Q: What surface does the binder cover? The target is a resolvase/invertase-type recombinase catalytic domain-containing protein from Alphaproteobacteria.

Target sequence: MLIGYARVSRGDDQSNTAQARALADAGCKRILKEEASGGRWERPELHRMLDHLRESDTVVVWKLDRLSRSLKDVLTIMERIEATSAGFRSLTEAIDTTTSRPVPEPSGADRAGEAP

Starting binder, a 79-residue minibinder: DRRRREAIEIAPRVRSGRGKRLVLDLMPAYVRIFADMRREAKRRLAALGGRSEALAREIEQLRDDAEFAKEVYRVVRAQ

Structure prediction before any mutation:
Amino acid sequence: MLIGYARVSRGDDQSNTAQARALADAGCKRILKEEASGGRWERPELHRMLDHLRESDTVVVWKLDRLSRSLKDVLTIMERIEATSAGFRSLTEAIDTTTSRPVPEPSGADRAGEAP
Amino acid sequence: DRRRREAIEIAPRVRSGRGKRLVLDLMPAYVRIFADMRREAKRRLAALGGRSEALAREIEQLRDDAEFAKEVYRVVRAQ
């Protein structure tokens, strides 16, 4: 099941709406919302999601910074996802661990550093 | 050395091909995120005339975080 995880902020309705729309458009059947507050990283919804995560699930976020801006935190979350063999997607950064789409071919190789 | 040692401690936890791919995809993205945050923190520090010890520490921490993400990438990729 695609499970969206959204971090929302009071007073940022435009960003909150864009996040929810993107997750719904991606096919998330369930969207968990967490309110960011004052630099605190208490995230009961995230932890509850990770505790019930299964191999058939895929965690979907709109942007990586909606998941975390702390490297140690991200690495811990990734470890928990890997422990269940669940998938992960980030829509803005176009990351999707459920596909086998590395493109090593140099289509557009004349454009240095351009990915297809 | 300390960043390399810490990165080596992460590498054994990433044993599946999916887990390896996840780390290799995420680390470059986080390097960019930390660079953006560092640039903003520098802008805020300049606005305060350089008079914020907290912002100065944040700027250094964000640099260290970006370097750590790069080292994690290198260690995992070498596996």

A: It covers a largely hydrophobic patch formed by target L64, L71, V74, L75, M78, F88 and I95, with charged R69, K72, E79 and E82 around the rim. The binder's second helix lies across the patch, flanked by its first and third. All structures here, and all verdicts on whether a change strengthens, weakens or maintains binding, are computed rather than measured.

Q: The first round changes the binder by D25Y and A69E. What happens?

A: The pair brings a large predicted loss. Binder D25 in helix 2 rests against target I95, and binder A69 in helix 3 against target L71. The variant has no reliable placement, so its contacts are unknown. A bulky ring or a charge beside leucine could be responsible. The starting design remains the current lead.

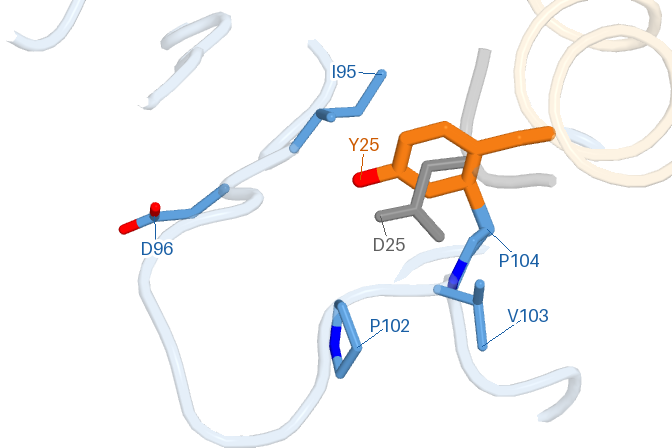
D25Y near target I95, D96 and V103, with the old side chain gray, the new one orange and target residues blue. Dashes in these pictures mark polar contacts in a single prediction; the description keeps to bonds found in a majority of the models.

Q: What about G19S with V72I?

A: Together they are predicted to improve binding, and become the current lead. Serine in helix 2 only grazes target E82, as glycine does. The longer isoleucine in helix 3 just reaches target L71 and L75, where valine has no lasting contact. The binder also shifts, bringing its A29 against target E93, Y30 against L71 and F68 against K72, while giving up some hydrophobic contacts along helix 2. Neither change can be credited alone.

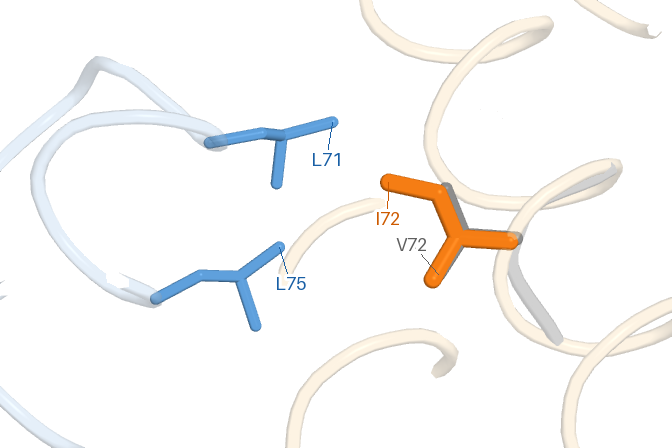
V72I beside target L71 and L75, with the old binder laid onto the new pose.

Q: How do E6Q and R21T fare?

A: This variant underperforms in silico. Binder E6 in helix 1 forms a salt bridge with target K72, which neutral glutamine does not keep. Binder R21 in helix 2 reaches target V103, which the shorter threonine misses. Binder I10 and R13 also lose their packing against target L75 and E79, suggesting a looser first helix.

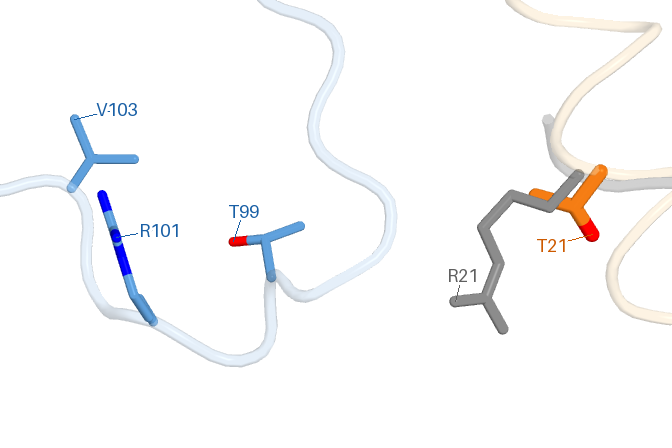
R21T with target T99, R101 and V103.

Q: What does I8L do alone?

A: It is predicted to be harmless, with no clear gain, and is not kept. Neither side chain at this helix 1 position holds a contact with the target. Binder V23 and I72 settle against target L75 and L71 respectively, without an apparent benefit.

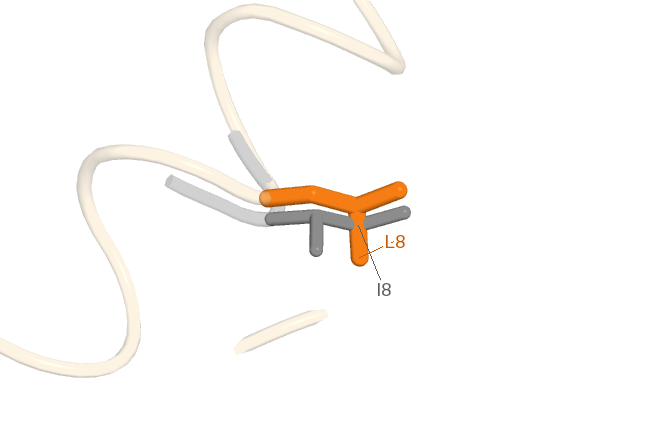
I8L, with no target residue close enough to be drawn.

Q: And R18N, S19N, Y30T and R77W together?

A: They are computed to be strongly unfavorable, and the complex cannot be modelled with confidence. In the current lead, binder R18 pairs with target E82 and hydrogen-bonds to the backbone of A86. Binder Y30 nestles among target L64, L71 and V74 while bonding to the backbone of L64 and S68. Shorter replacements probably cannot span those distances. Binder S19, near target E82, and R77, against target P106, change too, so the cause stays uncertain.

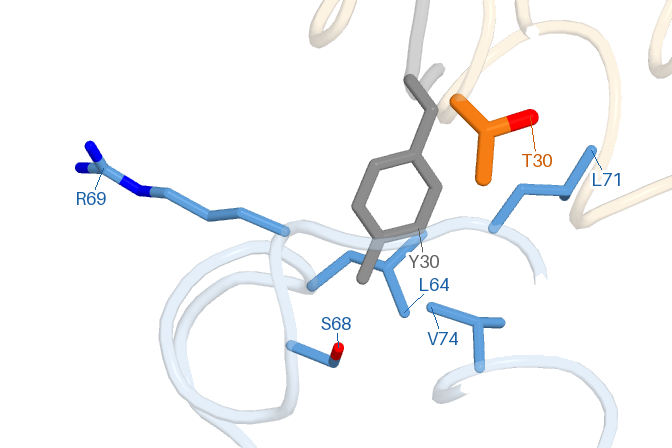
Y30T with target L64, S68, R69, L71 and V74.

Q: What comes of R13Q, L22F, D25L and R32Q?

A: The set is predicted to impair binding. In helix 2, binder F22 keeps leucine's contacts with target M78 and T97 and adds I81, E82 and F88. Binder L25 moves from target I95 to T97 and V103, and position 32 stays off the interface. However, R13Q removes helix 1's salt bridge to target E79, and the bridge from binder E6 to target K72 disappears too. The extra hydrophobic contact may not make up for those charge pairs.

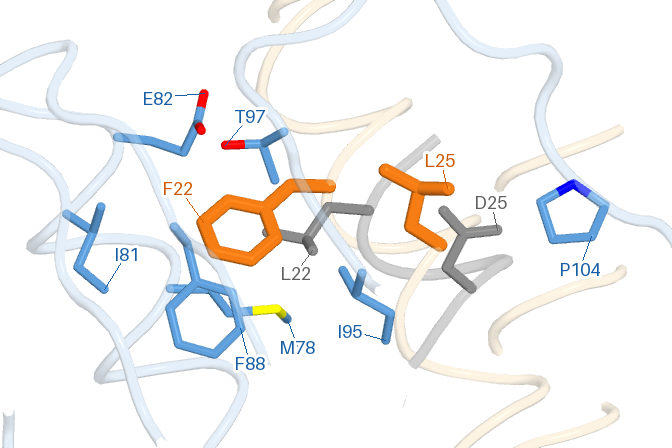
L22F and D25L among target M78, I81, E82, F88, I95 and T97.

Q: How about R13L, S16E, R18Q and L26V?

A: The result is a predicted loss. Binder positions 13 and 18 give up salt bridges to target E79 and E82, although Q18 retains the bond to the backbone of target A86. In the binder's loop, E16 loses serine's faint contact with target E82, perhaps through repulsion. Binder V26 only skims the patch, where leucine sits against target L64 and M78. Any of these could contribute.

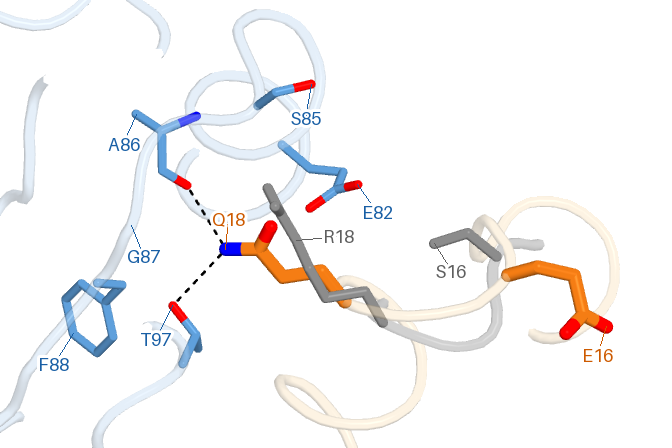
R18Q and S16E near target E82, S85, A86 and T97.

Q: What follows from A29M and D65F?

A: They are predicted to be very harmful, and leave no trustworthy pose. Binder A29 lies against target E93, and binder D65 in helix 3 brushes target L71. Both replacements are much larger, so crowding is plausible, though there are no new contacts to confirm it.

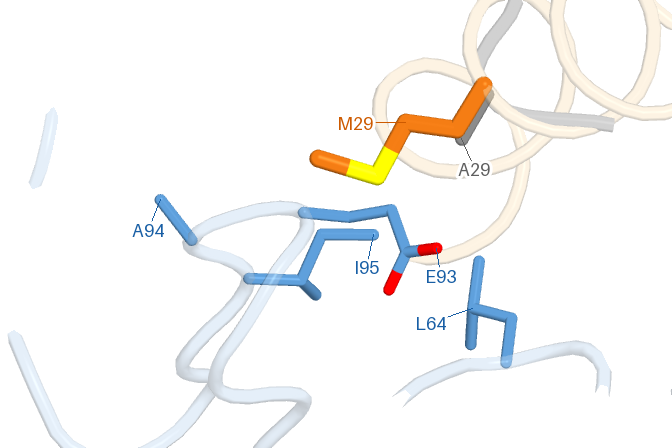
A29M near target L64, E93, A94 and I95, with the variant laid onto the earlier design's pose.

Q: What happens with Y30F and R32P?

A: Binding is predicted to be impaired. Phenylalanine keeps the ring's contacts with target L64, L71 and V74, but has no hydroxyl to bond to the backbone of L64 and S68. Binder position 32 stays clear of the target, yet proline could distort helix 2. The round therefore suggests a role for the hydroxyl without isolating it.

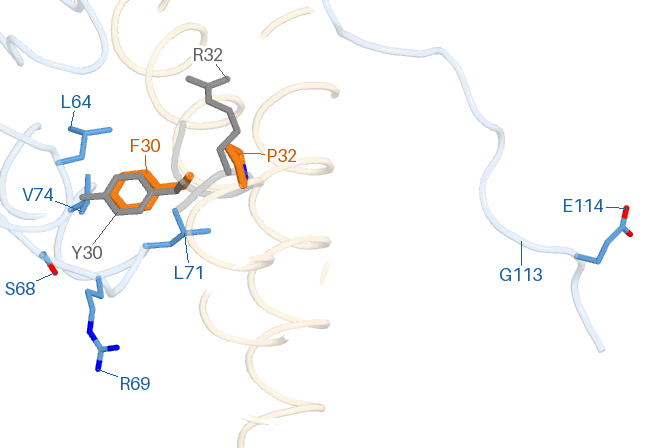
Y30F and R32P with target L64, S68, R69, L71 and V74.

Q: And L26A with Y30L?

A: That combination is computed to be unfavorable. Binder A26 still meets target M78 but loses L64. Binder L30 meets only target L64, giving up L71, V74 and the backbone hydrogen bonds. The smaller side chains probably underfill the patch, despite a new salt bridge from binder E58 to target R69.

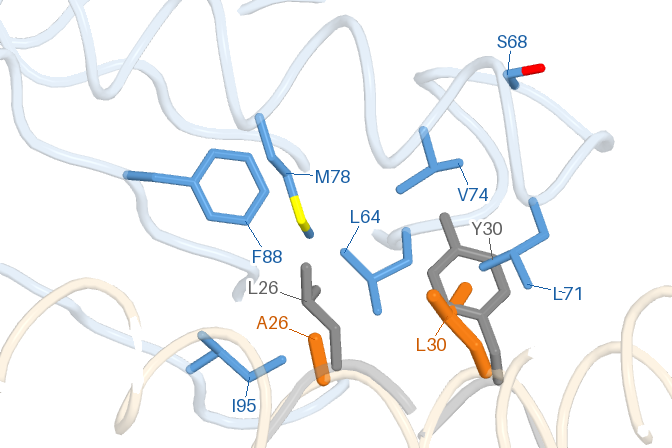
Y30L and L26A facing target L64, S68, L71, V74 and M78.

Q: What is the effect of I72L?

A: It is predicted to be harmful. Isoleucine lightly contacts target L71 and L75, while leucine grazes only L75. Binder E6 and F68 both lose target K72, and binder I33 loses target L64. Since the two side chains are the same size, their different branching may alter how the helices sit.

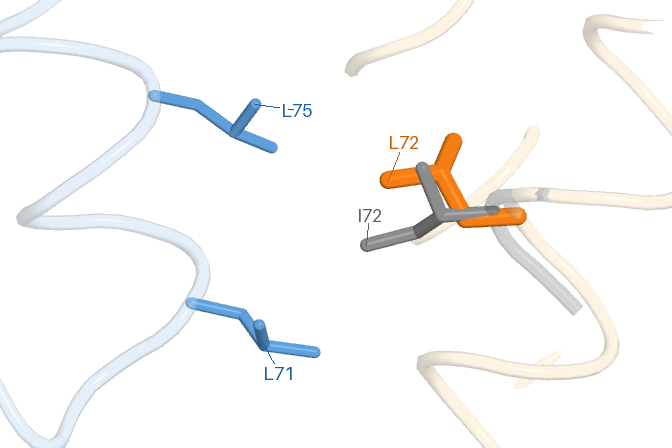
I72L beside target L71 and L75.

Q: How does a round with R3D, F34Y, D36R and F68L turn out?

A: It outperforms in silico, and this variant becomes the current lead. In helix 2, binder Y34 keeps phenylalanine's contacts with target R69 and L71 and adds a hydrogen bond to the R69 backbone. Binder R36 forms a salt bridge with target D65, where aspartate offers only a like charge. Binder L68 keeps target L71 but releases K72, and position 3 remains off the interface. Binder I72 now sits firmly against target L71 and L75. The new polar links plausibly help, but no change is tested separately.

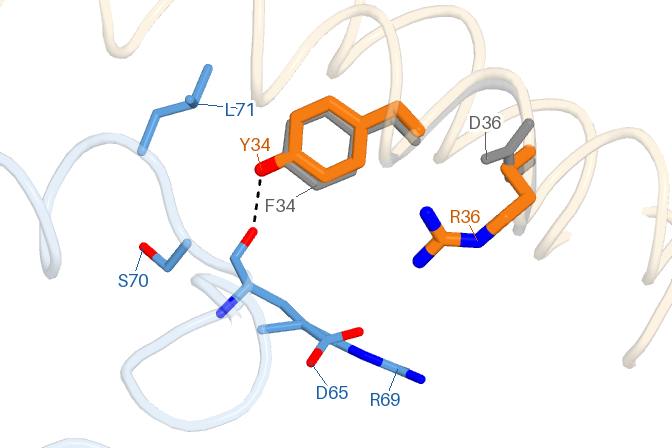
F34Y and D36R with target D65, R69, S70 and L71.

Q: What does I8L do in this background?

A: This time it yields a predicted gain and joins the current lead. Position 8 still has no steady contact with the target. Elsewhere, binder I10 meets target E79, and binder R18 bonds to the backbone of target S85. Any effect is presumably indirect, and the contacts do not explain why the same change is neutral earlier.

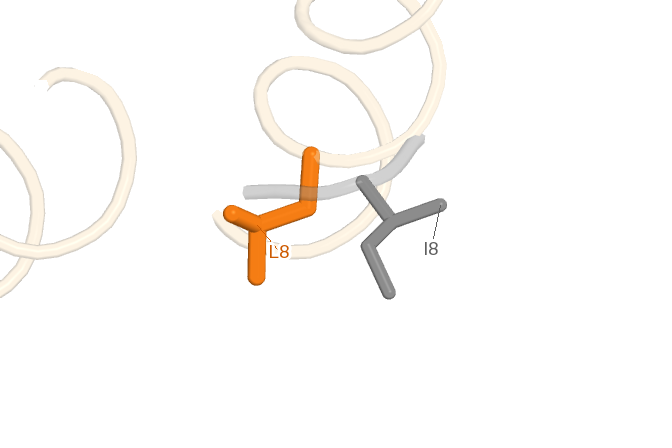
I8L in the later background, with no target residue near enough to be drawn.

Q: What about E6Q with E58L?

A: The pair is predicted to impair binding. Binder position 58 in helix 3 is off the interface with either residue. Glutamine at 6 again forfeits the salt bridge to target K72, while binder A7 loses K72 and I10 loses target E79. Weaker anchoring of helix 1 is a likely explanation.

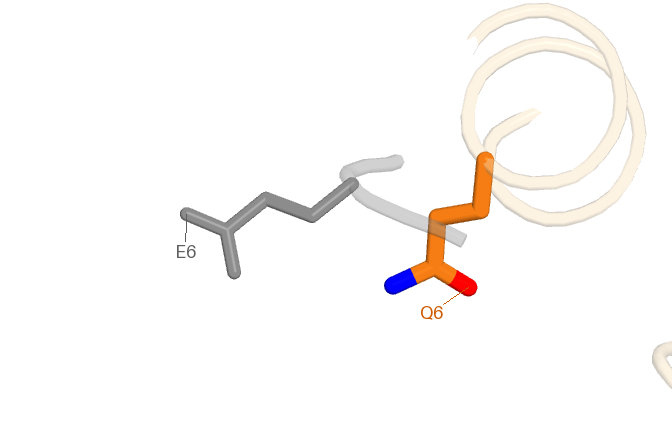
E6Q, with the old binder laid onto the new pose and no target residue close enough to be drawn.

Q: And E6R with L68E?

A: These are computed to be unfavorable. Arginine puts a positive charge where the binder faces target K72, and that contact vanishes. Binder E68 still touches target L71, but a carboxylate is a poor partner for leucine. The binder shifts, and its R18 loses the bond to target S85. Either mismatch could matter.

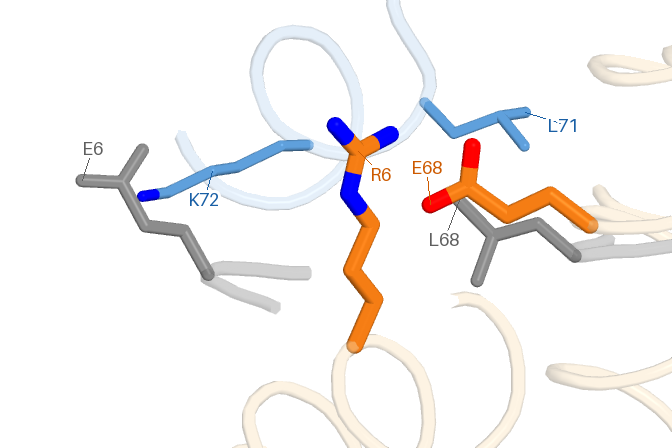
L68E and E6R near target L71 and K72.

Q: What does I72V do?

A: It is predicted to leave binding about unchanged, so the current lead keeps isoleucine. Valine holds target L75 but no longer reaches L71. Both residues branch at the beta carbon, unlike leucine, so that shape may matter more than length. This also cautions against crediting V72I for the earlier predicted gain.

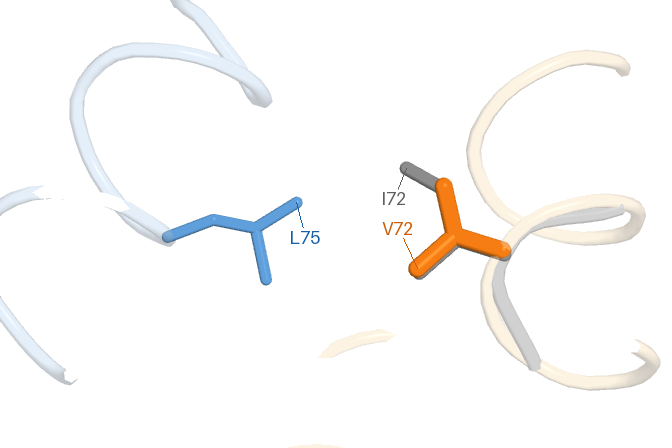
I72V beside target L75, with the old binder laid onto the new pose.

Q: How do R18D and R77I fare?

A: They underperform in silico. In the current lead, binder R18 hydrogen-bonds to target T97 and the backbone of S85 and A86. Aspartate, short and unable to donate such bonds, keeps none of them, and the pose moves. Binder I77 gains only glancing contact with target P104, E105 and P106, which seems little compensation.

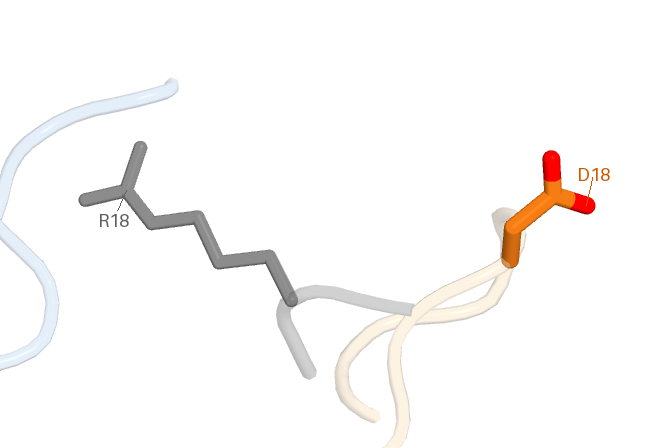
R18D, with the old binder laid onto the new pose and no target residue near enough to be drawn.

Q: What comes of E6K and Y34H?

A: A large loss is predicted. Lysine at binder position 6 breaks the pairing with target K72 and may repel it. Binder H34 stays against target L71 but lacks tyrosine's bond to the R69 backbone. The binder shifts, and its A7 and I10 leave the target. Losing polar anchors on separate helices may explain the size of the drop.

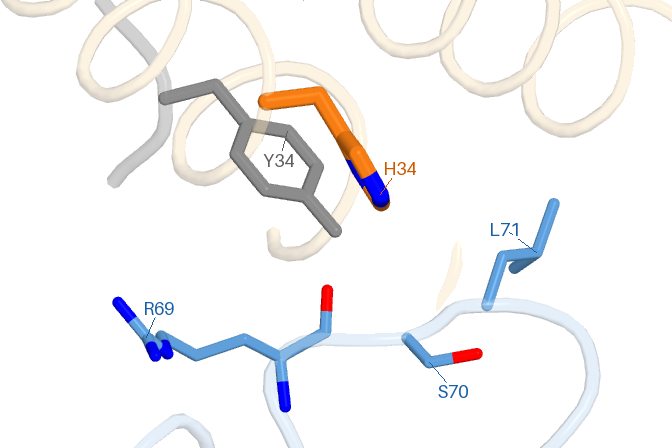
Y34H with target R69, S70 and L71.

Q: And E6L, M37Q, Y73H and R77M?

A: The set is predicted to be harmful. Binder Q37 trades methionine's packing against target R69 for a hydrogen bond to it. In helix 3, H73 loses tyrosine's faint contact with target P106, and position 77 stays clear. Leucine at 6 cannot form the salt bridge to target K72, and binder A7 and I10 again lose contacts, as in the other recent changes to E6.

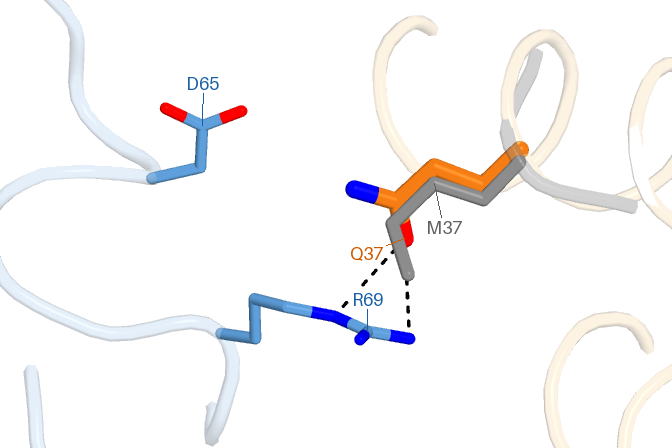
M37Q near target D65 and R69.

Q: Which design is best overall?

A: The lead from the second I8L round, carrying R3D, I8L, G19S, F34Y, D36R, F68L and V72I. It far outperforms the start in silico, and its interface is predicted with confidence.

Final sequence: DRDRREALEIAPRVRSGRSKRLVLDLMPAYVRIYARMRREAKRRLAALGGRSEALAREIEQLRDDAELAKEIYRVVRAQ

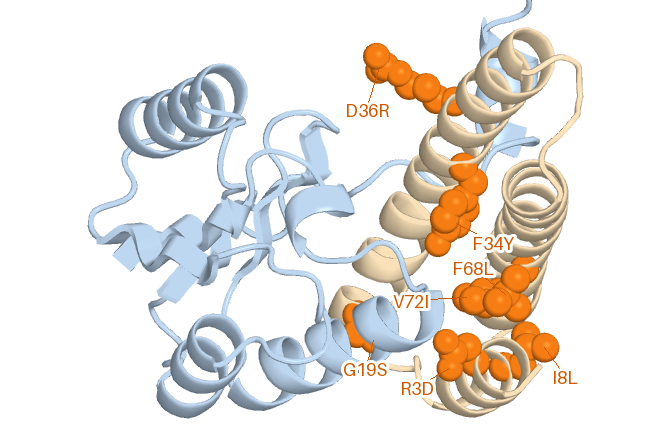
The final complex, with the target pale blue, the binder pale orange and side chains that differ from the start as orange spheres.

Q: What does this target want from a binder?

A: The predictions favor a hydrophobic center with well-placed polar anchors. Binder L22 and L26 cover target M78, with L26 and I33 against L64. Binder I10, V23, M27, L68, A69 and I72 surround target L71 and L75, and position 72 accepts isoleucine or valine better than leucine. Tyrosines at 30 and 34 suit the patch's edge, combining ring contacts with hydrogen bonds to the target backbone.

At the rim, the predictions favor glutamate at binder position 6 for target K72, arginine at 13 for target E79, and a long hydrogen-bond donor such as arginine at 18 for target S85, A86 and T97. Binder R36 is less certain, since its bridge to target D65 is not among the final contacts.

They argue against removing or reversing the charges at binder positions 6, 13 and 18, shrinking 26 or 30, adding bulk at 29 or 65, placing acids at 68 or 69 beside target L71, and putting proline in helix 2. These warnings come from combined changes, so each individual position's share remains an inference.